Researcher: The surface our 72-residue minibinder covers is a helix and nearby loops on a phage integrase SAM-like domain-containing protein from Vibrionaceae.

The target is: MTAKYITKRLRISDRSIERHLSNMEITRLRDERYALELRFHKSRKSGSWYLVDKRSNNGRNGRAKWERLGCWPQLKASALFELLPLKLAQMATQSETTISDWLTFGDCLRWYVEHVSSSKQISTSRRSAVKSVITKHLLPALDDLPLDGVKKHHIKQLVIWPLQEQYELRTVKGYFAILKAAFMQASREELLTHNPMSAMQFAD

The starting binder is: NDDDDAIELRFRFFAGRLLNALKNVSDDAFERFLDSPEFDELVREKFERFLPSDADLDRMVRKVRRWLRRNR

The predicted pose of the binder on its target:
Amino acid sequence: MTAKYITKRLRISDRSIERHLSNMEITRLRDERYALELRFHKSRKSGSWYLVDKRSNNGRNGRAKWERLGCWPQLKASALFELLPLKLAQMATQSETTISDWLTFGDCLRWYVEHVSSSKQISTSRRSAVKSVITKHLLPALDDLPLDGVKKHHIKQLVIWPLQEQYELRTVKGYFAILKAAFMQASREELLTHNPMSAMQFAD
Amino acid sequence: NDDDDAIELRFRFFAGRLLNALKNVSDDAFERFLDSPEFDELVREKFERFLPSDADLDRMVRKVRRWLRRNR
């Protein structure tokens, strides 16, 4: 049996850290209120603060990722908790590609291209076809269309009817199926508060 | 119109995520953060490319702050 190292769960404070310094089995302190850890270095004279990055963890098929916030004791618990609201707010609202930044159909469609491109279950030719349809036929019409307030007739006017003037019915059905698949996938992954395409059928 | 709808959607997601992220923060720390220049800058950074004027940004900052206090 190897030596065990323990994560102690508690309300972290400067006092509680000092209380646990002499117990060499405790290598990490985890805060009950936040996904925040103090990880002691071997010397136990210093440690590193970590906060879980929820942008990578909350059901987005990502793995938990811990962001290093600084060093203890240079950054004491009291000072860390003063900075924590800003850091939590930044992590919750900041990202180049976070789902919280989606405003338009284009945001979801661009996400779906990346999603399909990273899937090993989908053939190379299918990934290529999806990217081509979205880039060539869907984004020009939908890139700036807001996710909220869209009705069935908007999709008909912007996408279905213009494409039917140029392409066979079966082809336009395929393009619509890709549009619907993108939003269904985003909905399955809990990336949308509501799916604007959920009630729409091609034959409507 | 479509630009107003996009701004409102962005507001709802931003404010909602912020409320959830701060749910375990003490009332005192919550109020200090909402009154801080860092809060103003966070909101301004998020909305500056969508709102044409400083007056619109000031209104958005106040809107987010008021909503968070109301829904705490």

What holds them together?

Modeller: Mostly nonpolar packing. Binder F14, L18, A21, L22, V25, F33 and L42 lie along the target helix from P85 to T93, while binder R32 pairs with target E82. Structures and outcomes here are all computed predictions, with no lab measurement behind them. Each trial is compared with the parent, the best design so far.

Researcher: The first trial is R10->K/A29->I/E38->M.

Modeller: Predicted affinity is lower. In the parent, R10 on helix 1 rests against target L103, A29 on helix 2 grazes P85, and E38 on helix 3 lies against L86. The variant cannot be placed reliably, so no substitution can be singled out.

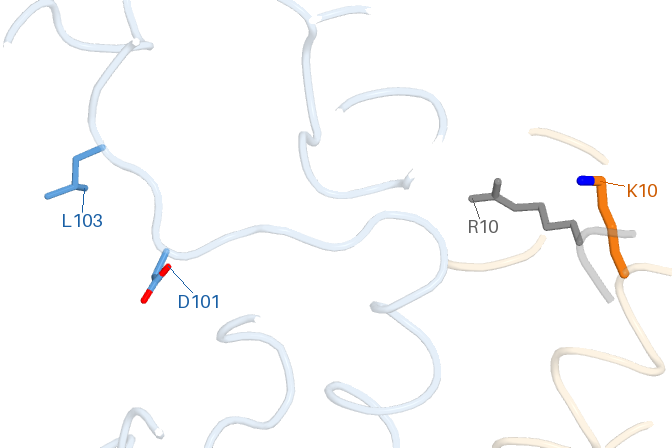
R10->K near target D101 and L103, with the old side chain gray, the new one orange and target residues blue. In every panel, a dashed line is a polar contact in that particular model; a bond that most other predictions lack is treated as absent in the text.

Researcher: What about L18->K/E38->D/L42->V?

Modeller: That is a much poorer predicted binder, with no dependable placement. L18 on helix 1 covers target A89 and T93, where lysine would probably bury a charge. The shorter side chains at 38 and 42 may also fall short of target L86, A89 and Q90.

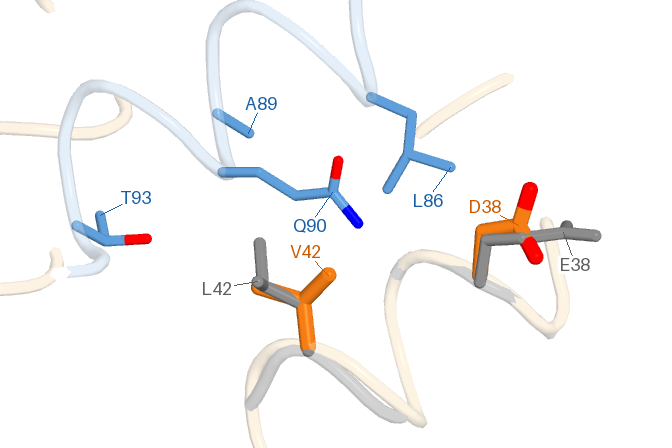
L42->V and E38->D overlaid on the parent's pose, near target L86, A89, Q90 and T93.

Researcher: And R10->L/A21->G/F33->R?

Modeller: Predicted affinity is far lower, and the binding mode becomes uncertain. F33 on helix 2 spans target P85, L86 and A89, a nonpolar patch that seems ill suited to arginine. Glycine also removes the methyl group that A21 sets against target L88. These effects cannot be separated from the change at 10.

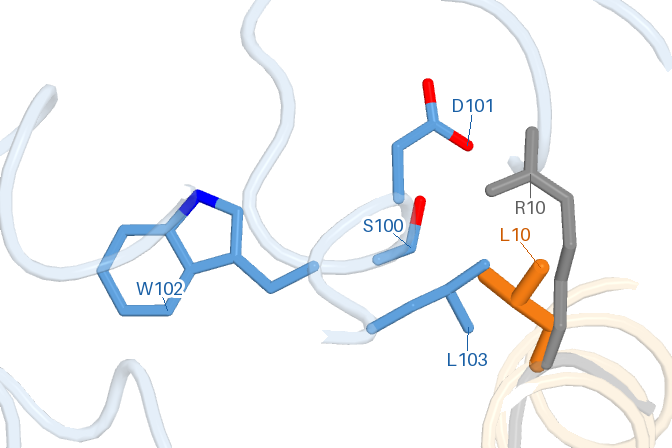
R10->L overlaid on the parent's pose, near target D101, W102 and L103.

Researcher: How does L22->I fare alone?

Modeller: It makes a poorer predicted binder, without a clear docking position. L22, late in helix 1, sits against target P85. Isoleucine is just as hydrophobic but branches nearer the backbone, so shape probably matters here.

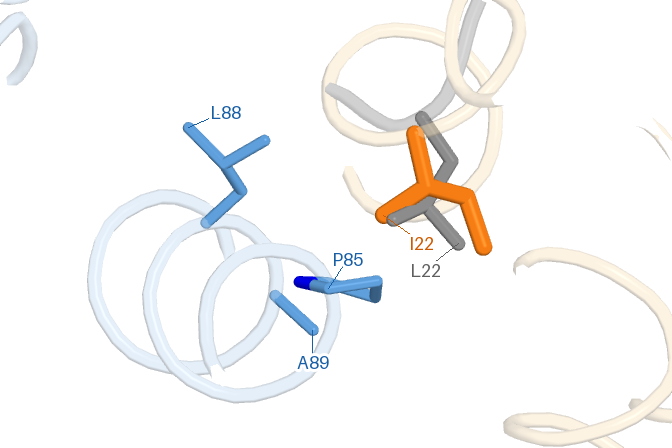
L22->I overlaid on the parent's pose, near target P85, L88 and A89.

Researcher: Next is L9->V/R10->I/R32->H.

Modeller: Predicted affinity is lower, with no trustworthy arrangement. Histidine, shorter and mostly uncharged, would probably forfeit the salt bridge from R32 on helix 2 to target E82. L9 only brushes target D148, but valine and isoleucine side by side could also weaken helix 1.

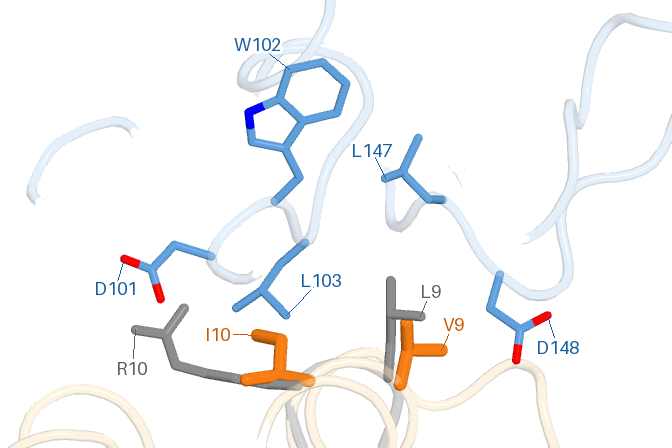
L9->V and R10->I overlaid on the parent's pose, near target D101, L103 and D148.

Researcher: What does R10->L do by itself?

Modeller: It gives a better predicted binder, which becomes the parent. The binder shifts, and position 10 moves from target L103 to P146, whose ring suits a nonpolar partner. Binder L9 now meets target H154, while R17 lies against A92 and forms a salt bridge with E96. The benefit may come from this wider reseating. It also suggests that the earlier loss involving R10->L came from its companions.

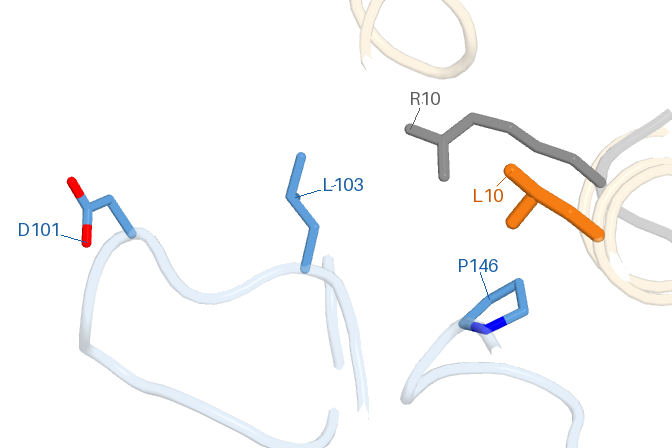
R10->L with target D101, L103 and P146.

Researcher: On that parent, what about E38->F?

Modeller: Predicted affinity is much lower, and the complex is no longer well defined. E38 lies against target L86, so a hydrophobic ring might seem attractive. It may be too bulky, or the acid may serve another purpose; the contacts don't say.

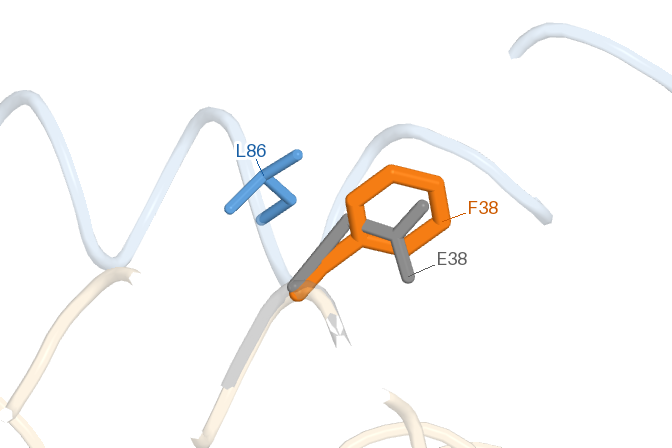
E38->F overlaid on the parent's pose, beside target L86.

Researcher: And D3->Q/L10->I/L22->F/E38->Q?

Modeller: The result is a far poorer predicted binder whose position is unresolved. Neutralizing D3, near the binder's N-terminus, should ease repulsion from target D144. Any benefit is apparently outweighed by altering the residues that meet target P146, P85 and L86.

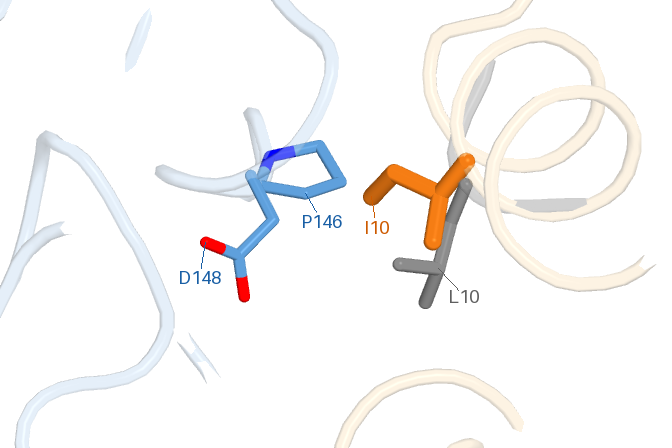
L10->I overlaid on the parent's pose, near target P146 and D148.

Researcher: The next trial is R17->K/F33->V/E38->F/L42->Q.

Modeller: Predicted affinity is far lower, with no reliable placement. It includes E38->F, already costly alone. Valine also offers less surface than F33 to target P85, L86 and A89, and glutamine puts a polar group by A89. Lysine keeps the charge facing target E96, but its effect cannot be read here.

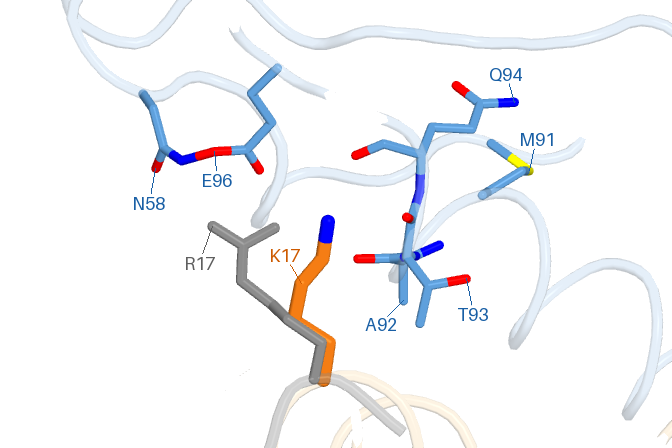
R17->K overlaid on the parent's pose, near target A92, T93 and E96.

Researcher: What happens with A6->D/L10->F/R17->M on helix 1?

Modeller: This is a much poorer predicted binder, and its docking is uncertain. A6 and L10 both touch target P146, where a charge and a large ring may fit badly. Methionine cannot reproduce R17's salt bridge to E96 or its hydrogen bond to the A92 backbone. Any of these could contribute.

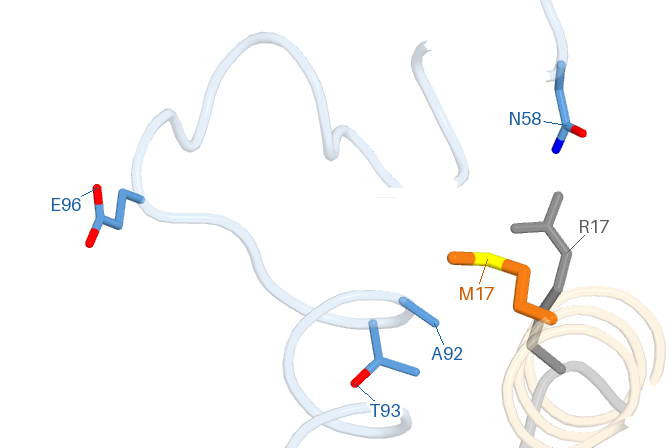
R17->M near target A92, T93 and E96.

Researcher: And F13->Y?

Modeller: Predicted affinity is about the same, so the parent stays. Either ring on helix 1 lies against target D148 and G149. The hydroxyl is accommodated but gains no evident partner.

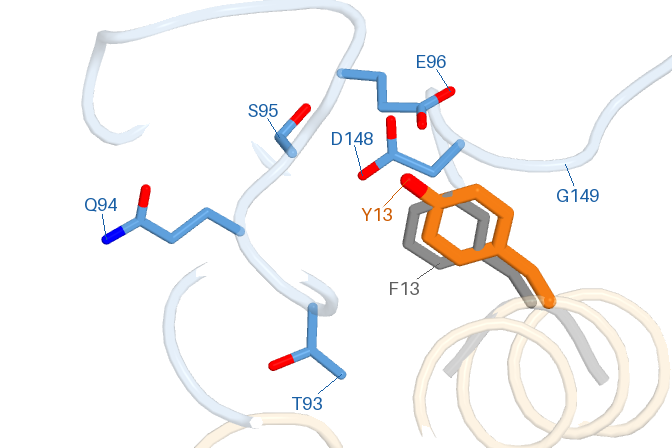
F13->Y near target E96, D148 and G149.

Researcher: What about K46->R?

Modeller: Predicted affinity is much lower, and the binder has no settled position. K46 on helix 3 hydrogen-bonds to the backbone of target T93 and forms a salt bridge with D148. Arginine keeps the charge, so its broader tip may be what fits poorly.

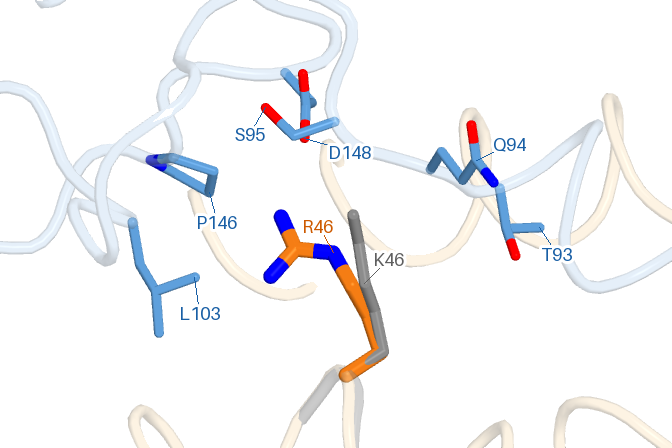
K46->R overlaid on the parent's pose, near target T93, Q94 and D148.

Researcher: Now A6->I/L10->H/F13->Y.

Modeller: This is a far better predicted binder and the new parent. I6 moves its packing from target P146 to D144 and L145. H10 keeps P146 and adds a hydrogen bond to the D144 backbone, which leucine's side chain cannot make. Y13 stays against D148 and now hydrogen-bonds to E96.

Elsewhere, binder L9 gains P146, R49 hydrogen-bonds to target T104, and F50 trades P146 for D144, while K46 loses its salt bridge. Since F13->Y alone was neutral, the gain presumably needs at least one of the other substitutions.

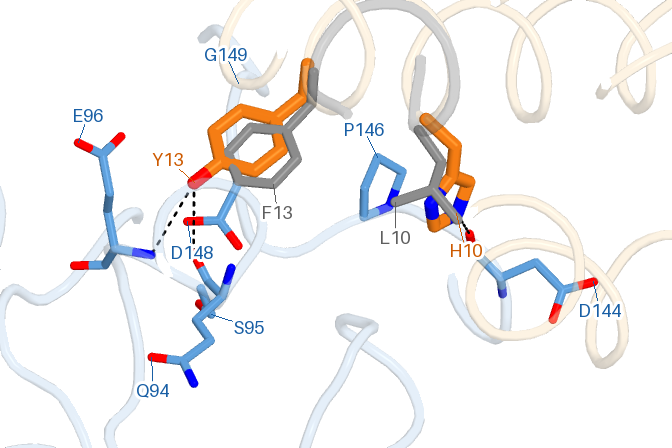
F13->Y and L10->H near target E96, D144, P146 and D148.

Researcher: How does R17->K do alone?

Modeller: Predicted affinity is essentially unchanged, and the parent is kept. Lysine retains the packing on target A92 and the salt bridge with E96. It loses the hydrogen bond to the A92 backbone, which therefore seems dispensable.

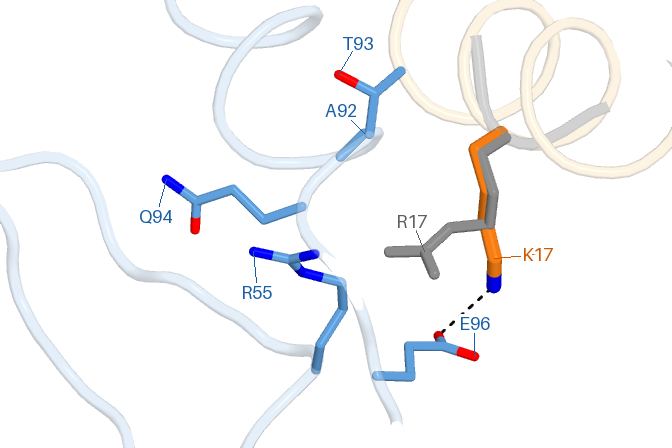
R17->K near target A92, T93 and E96.

Researcher: And L9->A/R17->N/V25->M/F50->N?

Modeller: That makes a much poorer predicted binder. A9 only skims target G149 and H154, where leucine covered P146 and H154. N17 keeps A92 but loses E96. On helix 3, N50 exchanges packing on L103, T104 and D144 for a hydrogen bond to the D144 backbone, while M25, in a loop, still meets P85. Binder I6 and H10 also lose their packing and hydrogen bond to D144, and R49 its bond to T104. The smaller side chains seem to loosen this whole region.

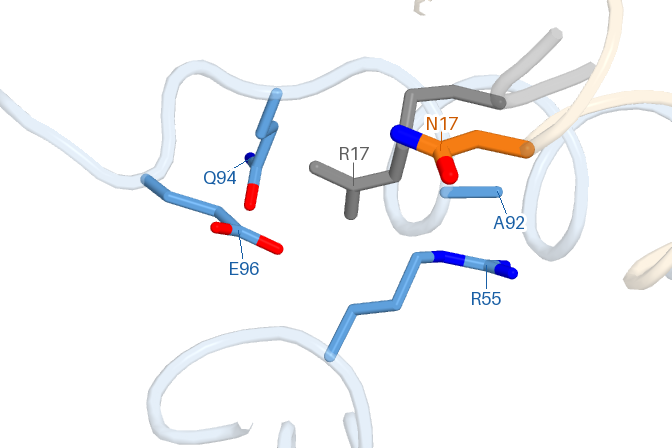
R17->N near target A92, Q94 and E96.

Researcher: What about N1->H/D2->A/R17->K/N24->R?

Modeller: Predicted affinity is higher, and this becomes the parent. Neither N-terminal position had a lasting contact before; now A2 rests on target D144 and H1 grazes it. Removing an acid near that aspartate plausibly helps, though this is not isolated. K17, neutral alone, keeps A92 and E96. In the loop after helix 1, R24 preserves the hydrogen bonds to target R33 and Y34 but loses the packing on Y34.

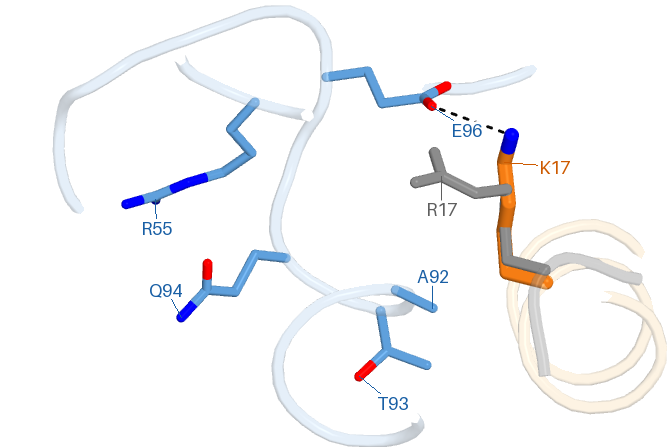
R17->K near target R55, A92 and E96.

Researcher: And S26->A?

Modeller: Predicted affinity is far lower, with no reliable complex. S26 has no persistent target contact, so the interface doesn't explain it. Its hydroxyl may cap the start of helix 2, helping to position binder R32 and F33.

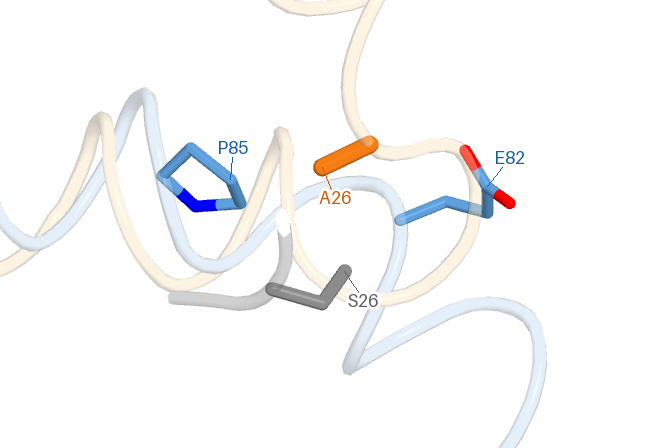
S26->A overlaid on the parent's pose, near target E82 and P85.

Researcher: What does N20->D/D56->A/K63->R do?

Modeller: It leaves predicted affinity about level, so the parent stands. Position 20 on helix 1 and positions 56 and 63 on helix 4 make no sustained contact with the target before or after, which probably explains the tolerance.

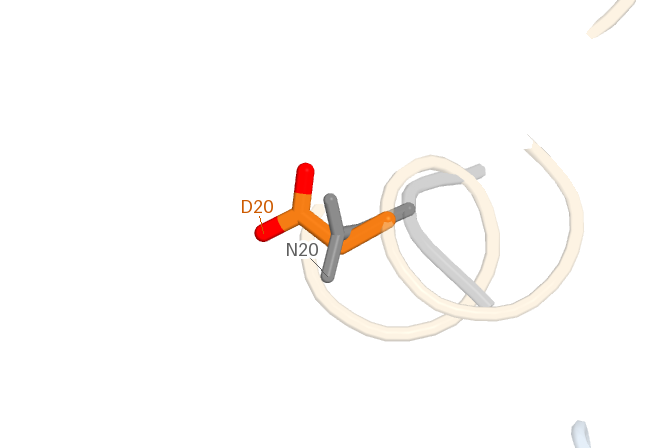
N20->D, with no target residue close enough to be drawn.

Researcher: Which design is best overall?

Modeller: The one carrying N1->H/D2->A/A6->I/R10->H/F13->Y/R17->K/N24->R. It is a far better predicted binder than the start, with a confidently modelled interface.

Its sequence is: HADDDIIELHFRYFAGKLLNALKRVSDDAFERFLDSPEFDELVREKFERFLPSDADLDRMVRKVRRWLRRNR

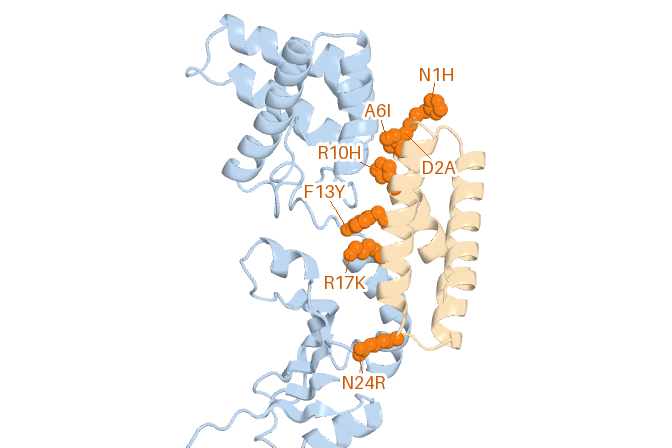
The final complex, with the target pale blue, the binder pale orange and side chains that differ from the start as orange spheres.

Researcher: So what does this target want from a binder?

Modeller: The predictions favor keeping a closely fitted nonpolar face against target P85 to T93, built from binder F14, L18, A21, L22, V25, F33 and L42. Around it, they favor R32 opposite target E82, arginine or lysine at 17 opposite E96, and a tyrosine at 13 that also reaches E96.

Around target D144 to P146, they favor a small uncharged residue at binder position 2, substantial hydrophobic side chains at 6, 9 and 50, and histidine at 10, which both packs and hydrogen-bonds. Most of those preferences come from combined substitutions, so they are less certain individually.

Avoid charging or shrinking the nonpolar face, or putting a bulky ring at 38. Even modest changes need caution: L22->I, K46->R and S26->A each lower predicted affinity on their own, and S26 does not need a target contact to matter.